Mutating an antibody Fv against a bacterial calmodulin

The target is a bacterial protein listed as calmodulin, possibly a single domain of it: MARFAFIDHMRKEFIFEITDQAKIDKARNILSGNEPHEVHVMGRIVKRPVSYNPGWSFHLDPATISFFAVAIEVCDASVSYVEDHLDEACGAFLPGCHWCPWSSKLTREVAEG

The starting Fv, numbered sequentially along each chain, is: VH: EVQLQESGPSLVKPSQTLSLTCSVTGDPSGLNGLSWIRKFPGNKLEYMGYIELLGKTNYHPSLKSRISITRDTSKNQYYLQLNSVTTEDTATYYCASFKGLVWGAGTTVTVSS VL: DIVLTQSPATLSVTPGDSVSLSCRASQSVVGSLHWYQQKSHESPRLLIKYADTRFSGIPSRFSGSGSGTDFTLSINSVETEDFGMYFCQQDYSDPYTFGGGTKLEIK

Co-folded model of the target and the binder:
Amino acid sequence: MARFAFIDHMRKEFIFEITDQAKIDKARNILSGNEPHEVHVMGRIVKRPVSYNPGWSFHLDPATISFFAVAIEVCDASVSYVEDHLDEACGAFLPGCHWCPWSSKLTREVAEG
Amino acid sequence: EVQLQESGPSLVKPSQTLSLTCSVTGDPSGLNGLSWIRKFPGNKLEYMGYIELLGKTNYHPSLKSRISITRDTSKNQYYLQLNSVTTEDTATYYCASFKGLVWGAGTTVTVSS
Amino acid sequence: DIVLTQSPATLSVTPGDSVSLSCRASQSVVGSLHWYQQKSHESPRLLIKYADTRFSGIPSRFSGSGSGTDFTLSINSVETEDFGMYFCQQDYSDPYTFGGGTKLEIK
């Protein structure tokens, strides 16, 4: 597994873990500039905190991480918006727990602790 | 995929209420809410207000006393009501998805005696 | 209200020219600044969301940059279909607002 950070358009950092080696390789290609098109992060949210993602009350399911160039409107939300509406998430808001923050940009690989 | 279409009168007399309908076709689960925007003669755009996915509304302060945005989810329709119109309300009215990805074709409303 | 000031009001160019359109916010909107194109008799079309993210199907000659108060839409090698109005829009703070627009026209 490996951990990465992204920043959204509100300049909020979010740390997530990836378990699939192909997705880990893709994250590294995004960071190096070798993948310039499918650069935004998506996955299913889990409505509880984890230690590697401090400051937020939710995290991304490490098995569900994917990258995209184009997303639908219904899964787009900033990190802060998800935090502020977490009670409503995985229902009408973010149906199926699918989250595709359209402004997400990978910034770094995070050292495993 | 979702499509939006405005409908309503093209001519309204001063002091009357302007009522417009935005009809949603295709997959309405692709909407995160709906916005009403108008374009005045002279190509100026005004964000009139919006209704979020969970039903919360927000209105431009200059319109707050006379605007209402509502919806009927069973009919896949959204509504704009603007009371006490004047000639200054003459504009092309658009409905758009809350994130701005999808717009209706617009409907021109003239307010005159 | 956050006022968005677009400049210039009109850009007259020859196809093939590269241009930059400015949008200045009266206070920081961080990255909550979006760009729309509106051609005659058409609805607005989203070009750039979140300052620099191109919407699907938008040609790569369009790019956005900026953060905070100063934003730029760049069109590299203008094509004939690019003439029309360009608006910036913020959704950082209610009420959401548009800029006054820049008209891109043929010289």

All structures and binding effects here are computed, not measured, and may be mistaken.

The first step is light-chain V30G in CDR-L1, where the valine rests against the target's Met10 and Arg11. The mutation is predicted to be strongly deleterious. Glycine only grazes His9 and Arg11, and new heavy-chain hydrogen bonds to the target's Asp76 and Tyr81 do not compensate. The valine probably supplies useful nonpolar cover for this patch.

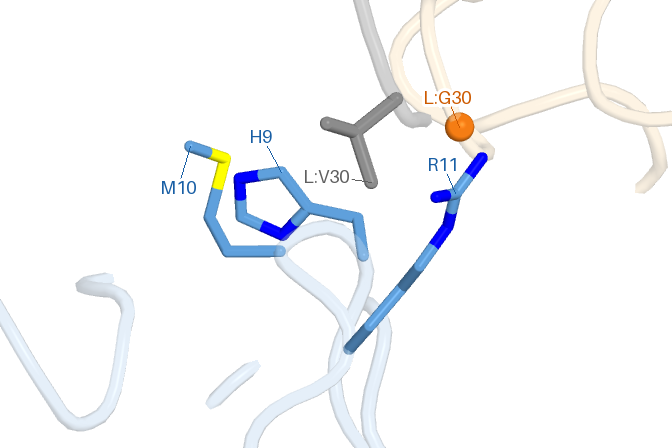
Light-chain V30G near His9, Met10 and Arg11, with the old side chain in gray, the new one in orange and target residues in blue. These views use one predicted model apiece and draw its polar contacts as dashes; a bond that most other predictions lack is treated as absent in the text.

Light-chain D52P replaces a CDR-L2 aspartate that forms a salt bridge with the target's Lys105. It comes out behind in the prediction. Proline makes no lasting contact, light-chain Phe55 leaves the target's Trp102, and the heavy-chain hydrogen bonds around Glu73 rearrange. Losing the charge pair is a likely cost, though proline may also strain the loop.

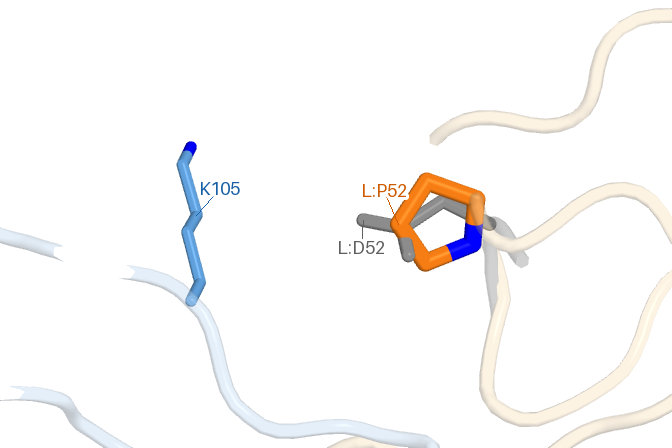
Light-chain D52P beside the target's Lys105.

The next step pairs heavy-chain F98Y in CDR-H3 with light-chain G31R in CDR-L1. Both original residues bond through their backbones, Phe98 to the target's Glu73 and Gly31 to the backbone of His9. The pair is predicted to impair binding. Both bonds disappear. The arginine reaches the backbone of the target's Ser103, but lies against the positively charged Lys105. Repulsion is plausible, although either mutation could be responsible.

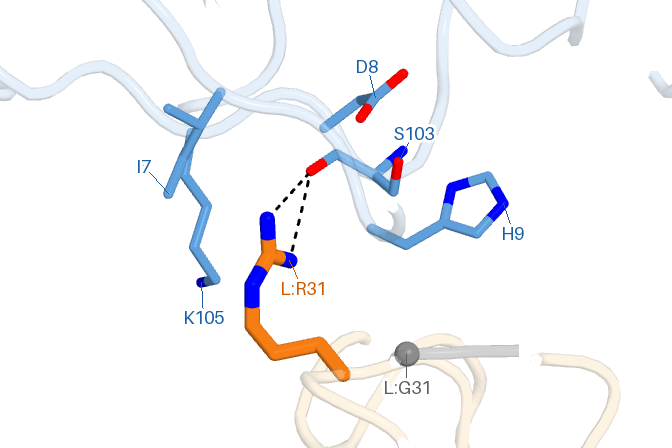
Light-chain G31R among the target's Ile7, Asp8, His9, Ser103 and Lys105.

Heavy-chain L101K puts a positive charge in CDR-H3, where leucine lies against the target's Glu73 and Trp102. The prediction is a severe loss of binding, and the complex no longer settles into a reliable arrangement. Lysine might seem a natural partner for glutamate, but the site may be too enclosed for a long side chain whose charge needs water.

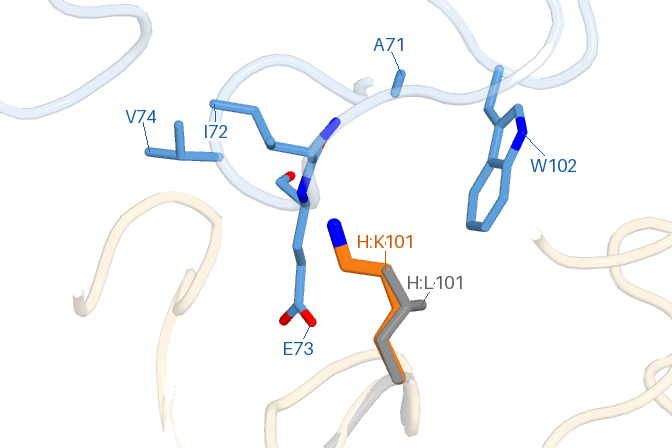
Heavy-chain L101K, overlaid on the baseline's pose, near the target's Ala71, Ile72, Glu73, Val74 and Trp102.

In CDR-H1, heavy-chain N32K replaces an asparagine that hydrogen-bonds to the backbone of the target's Glu73 and touches Val74. This variant falls far behind in the prediction. Lysine bonds to the backbone of Asp76 instead, while the light chain loses its packing on Met10 and its hydrogen bonds to His9 and Asp76. Such distant losses suggest that the longer side chain shifts the whole Fv.

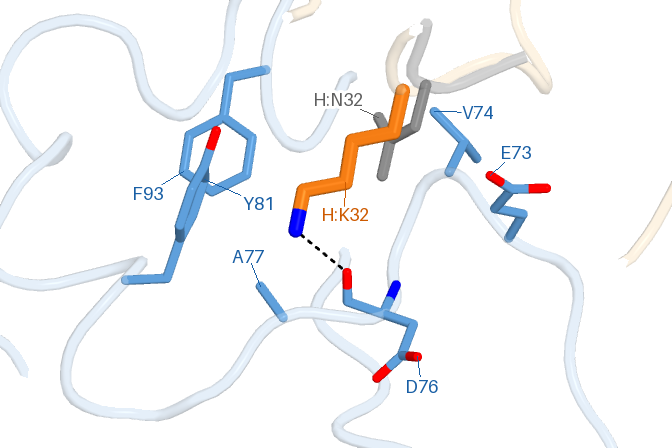
Heavy-chain N32K with the target's Glu73, Val74, Asp76, Ala77, Tyr81 and Phe93.

Light-chain S32G and F55L come together. Ser32 in CDR-L1 only brushes the target's His9 and Met10, while Phe55 in CDR-L2 packs against Trp102. The combination is predicted to be neutral and is not kept. Glycine still skims His9 and leucine still meets Trp102, though heavy-chain Phe98 loses its bond to Glu73. An aliphatic side chain seems able to stand in for the ring here.

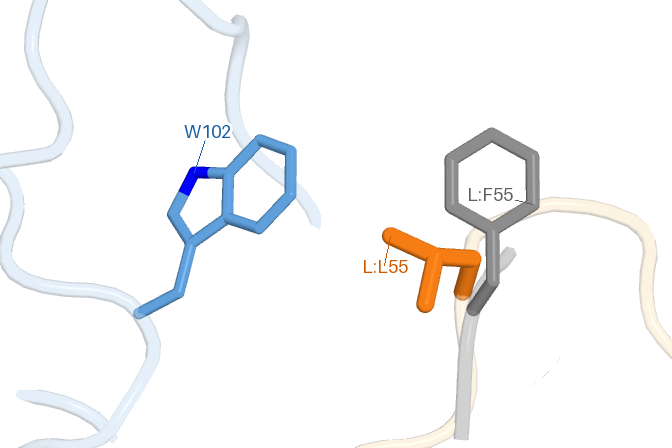
Light-chain F55L next to the target's Trp102.

Another step combines light-chain V30G and F55L, altering the residues that cover the target's Met10 and Arg11 on one side and Trp102 on the other. It is predicted to be deleterious. Glycine again barely reaches the target, and this time leucine has no stable hold on Trp102. Since V30G does poorly alone, the missing valine is the likelier cause.

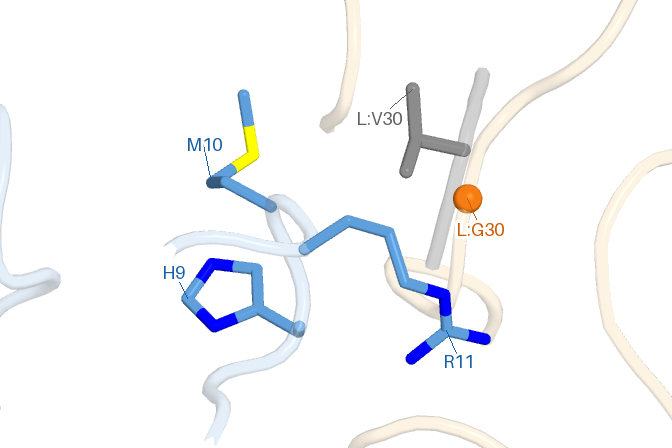
Light-chain V30G facing the target's His9, Met10 and Arg11.

Heavy-chain L31I and L53V exchange one aliphatic residue for another in two loops. Leu31 in CDR-H1 has no persistent target contact, and Leu53 in CDR-H2 sits on the target's Ala92 and Phe93. The pair is predicted to improve binding, and both mutations enter the baseline. Valine keeps the same partners and isoleucine lightly touches Val74, while heavy-chain Asn32 gives up its bond to the Glu73 backbone. Beta-branched side chains may seat these loops better, but the contacts show no clear cause and the two effects cannot be separated.

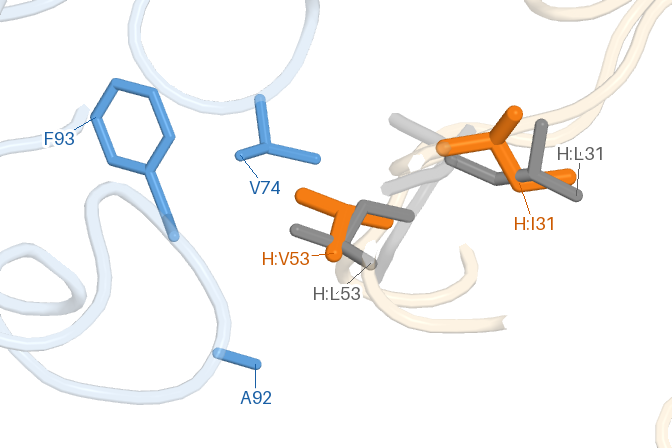
Heavy-chain L53V and L31I with the target's Val74, Ala92 and Phe93.

Light-chain T53N alters a CDR-L2 threonine in glancing contact with the target's His40 and Trp102. The variant comes out ahead in the prediction and becomes the baseline. Asparagine additionally grazes Ser103 and Lys105, and light-chain Phe55 picks up Ala71. Meanwhile, heavy-chain Asn32 loses a bond to the Val74 backbone, heavy-chain Leu101 leaves Trp102, and light-chain Ser56 leaves Val70. An amide may suit this partly polar edge, though the contacts do not readily explain the gain.

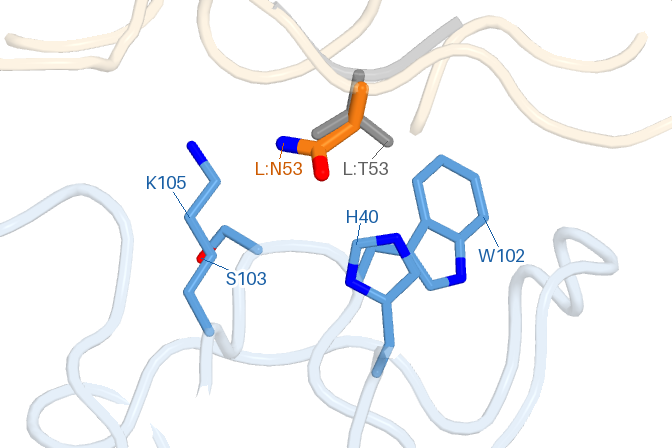
Light-chain T53N near the target's His40, Trp102, Ser103 and Lys105.

Heavy-chain S97D is then tried with light-chain D52G. Ser97 in CDR-H3 hydrogen-bonds to the target's Glu73, and Asp52 pairs with Lys105. Together they are predicted to impair binding greatly. The new aspartate puts a negative charge beside Glu73, which also loses its backbone bonds from heavy-chain Phe98 and Lys99. The glycine abandons the salt bridge. Repulsion at one site and lost attraction at the other probably both contribute.

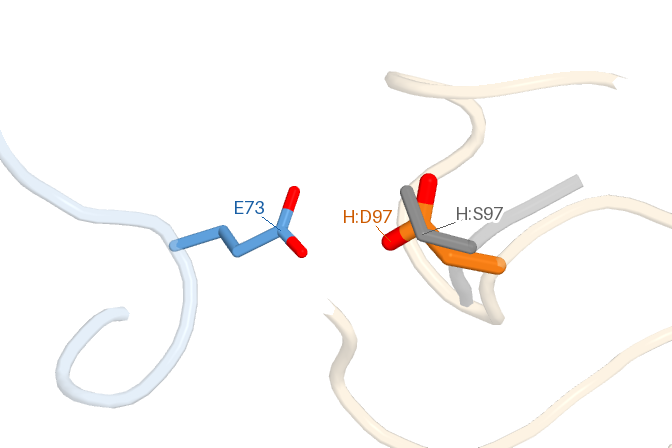
Heavy-chain S97D beside the target's Glu73.

Light-chain Y50R changes a CDR-L2 tyrosine that packs against the target's His9, Asp76, Trp102 and Ser103 and hydrogen-bonds to Asp76. The predicted effect is strongly deleterious, with no dependable binding mode left. Arginine could in principle pair with Asp76, but its flexible, charged chain is probably a poor substitute for a flat ring that ties several target segments together.

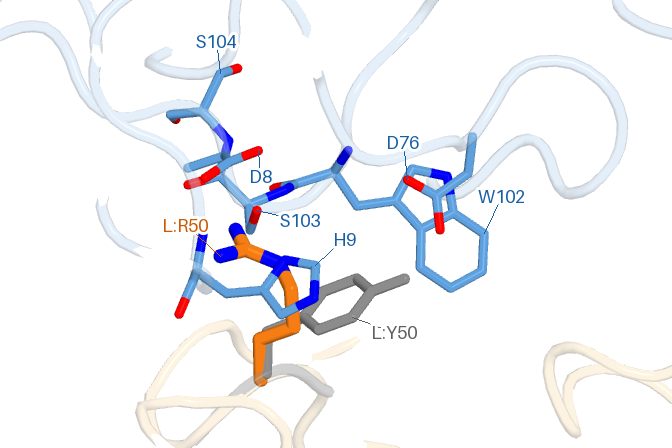
Light-chain Y50R, overlaid on the baseline's pose, among the target's Asp8, His9, Asp76, Trp102, Ser103 and Ser104.

Heavy-chain K99N accompanies light-chain G31S. Lys99 in CDR-H3 lies along the target's Glu73 and Asp76, bonding to the first through its backbone and forming a salt bridge with the second. Gly31 makes the backbone bond to His9. This step lands far behind in the prediction. Asparagine and serine still touch Glu73 and His9, respectively, but the salt bridge and both hydrogen bonds are gone. Simple contact seems not to replace these polar interactions, though the share of each mutation is unknown.

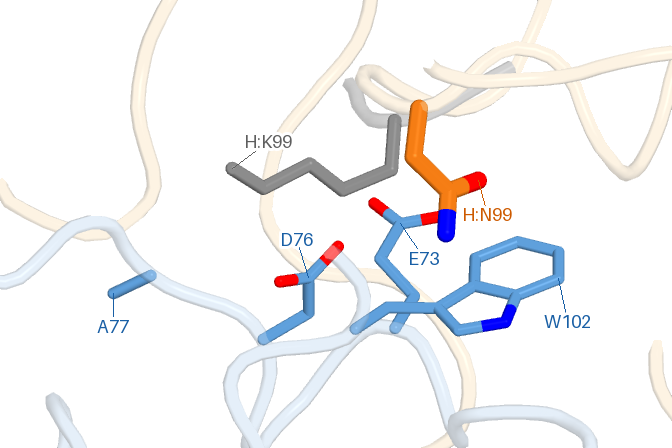
Heavy-chain K99N with the target's Glu73, Asp76, Ala77 and Trp102.

Heavy-chain F98H revisits the CDR-H3 residue whose backbone bonds to the target's Glu73. It is predicted to be deleterious. Histidine keeps that bond, so the contacts do not account for the loss. As the earlier tyrosine variant also trails in the prediction, a wholly nonpolar ring may be needed to support the loop from within the Fv.

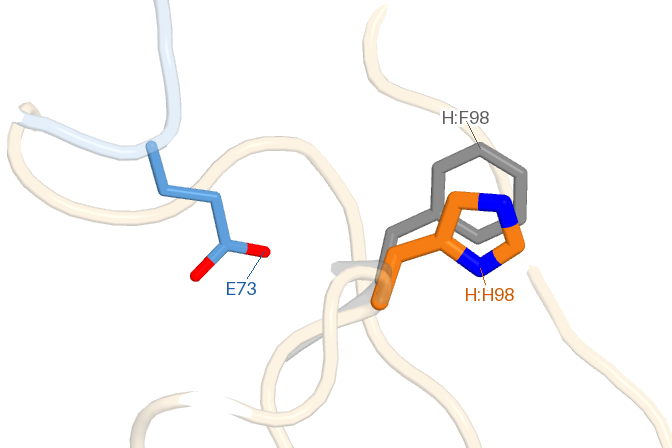
Heavy-chain F98H near the target's Glu73.

Heavy-chain L54I and L101E are introduced together. Leu54 in CDR-H2 rests on the target's helical Glu88, and Leu101 now lies against Ala71 and Glu73. Predicted binding is badly impaired, and the Fv cannot be placed with confidence. A glutamate next to Glu73 is the likelier culprit, though the isoleucine is not tested alone. Taken with L101K, this suggests that a long charged residue of either sign fits poorly here.

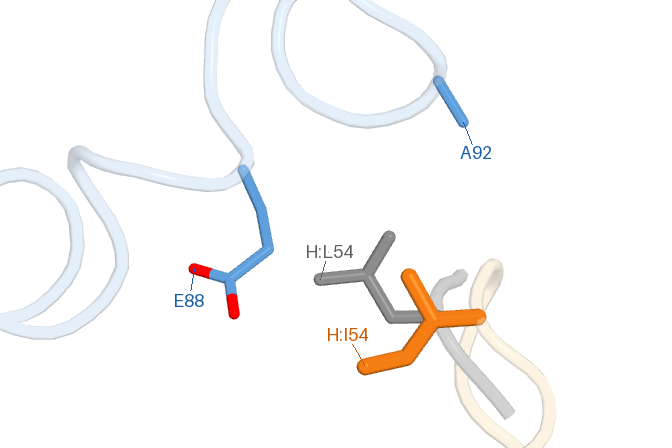
Heavy-chain L54I, overlaid on the baseline's pose, near the target's Glu88 and Ala92.

Heavy-chain L54Q with light-chain Y50S changes the leucine on the target's Glu88 and the tyrosine spanning His9, Asp76, Trp102 and Ser103. The pair is predicted to be highly deleterious. Glutamine gains hydrogen bonds to Tyr81 and Glu88, but serine retains only the His9 contact. Losing the ring probably outweighs the new bonds, in keeping with Y50R, though glutamine's own effect remains unknown.

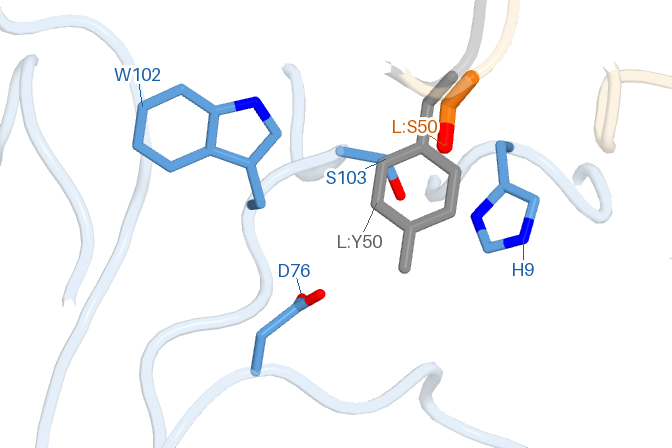
Light-chain Y50S with the target's His9, Asp76, Trp102 and Ser103.

Heavy-chain N32A and L101T shorten two side chains, Asn32 on the target's Val74 and Leu101 on Ala71 and Glu73. The result is neutral in the prediction, so the baseline stands. Alanine packs against Glu73 and bonds to it through the backbone, and threonine also hydrogen-bonds to it. Both positions appear to accept small, uncharged residues, at least in combination.

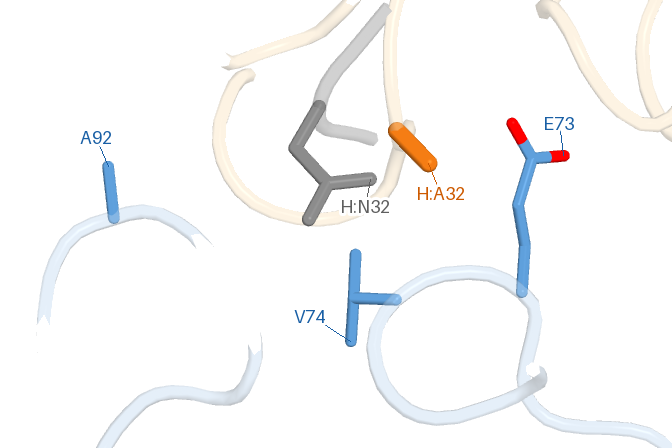
Heavy-chain N32A near the target's Glu73, Val74 and Ala92.

The best design carries heavy-chain L31I and L53V and light-chain T53N. It is predicted to bind far better than the starting Fv, with a confidently modelled interface: VH: EVQLQESGPSLVKPSQTLSLTCSVTGDPSGINGLSWIRKFPGNKLEYMGYIEVLGKTNYHPSLKSRISITRDTSKNQYYLQLNSVTTEDTATYYCASFKGLVWGAGTTVTVSS VL: DIVLTQSPATLSVTPGDSVSLSCRASQSVVGSLHWYQQKSHESPRLLIKYADNRFSGIPSRFSGSGSGTDFTLSINSVETEDFGMYFCQQDYSDPYTFGGGTKLEIK

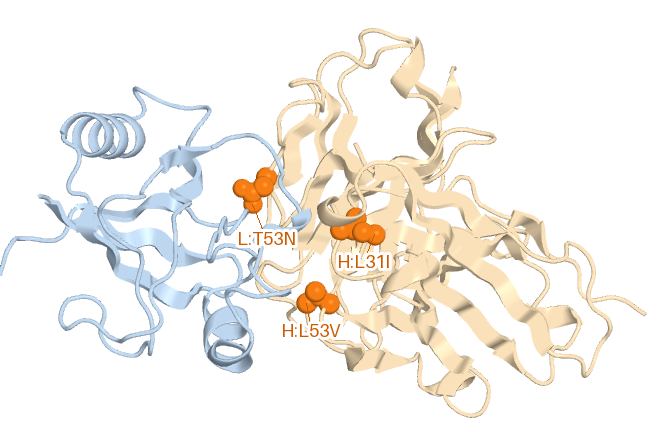
The final complex, with the target in pale blue, the Fv in pale orange and the side chains that differ from the start as orange spheres.

The predictions favor a binder built around the target's acidic Glu73 and Asp76. On the heavy chain, that means Ser97 and the backbones of Phe98 and Lys99 bonding to Glu73, with the lysine's charge meeting Asp76. Phenylalanine is preferred at heavy-chain 98, and compact, uncharged residues at 32 and 101. On the light chain, the predictions favor the aromatic Tyr50 between His9, Asp76 and Trp102, the nonpolar Val30 over Met10 and Arg11, and the acidic Asp52 opposite Lys105. Glycine at light-chain 31 preserves the backbone bond to His9, and a hydrophobic residue at 55 covers Trp102.

The predicted gains come from modest changes around these anchors: heavy-chain Ile31 near Val74 together with Val53 on Ala92 and Phe93, and light-chain Asn53 beside Trp102. The predictions argue against long charged side chains at heavy-chain 32 and 101 or light-chain 50, against like charges beside Glu73 or Lys105, and against giving up established packing for new hydrogen bonds.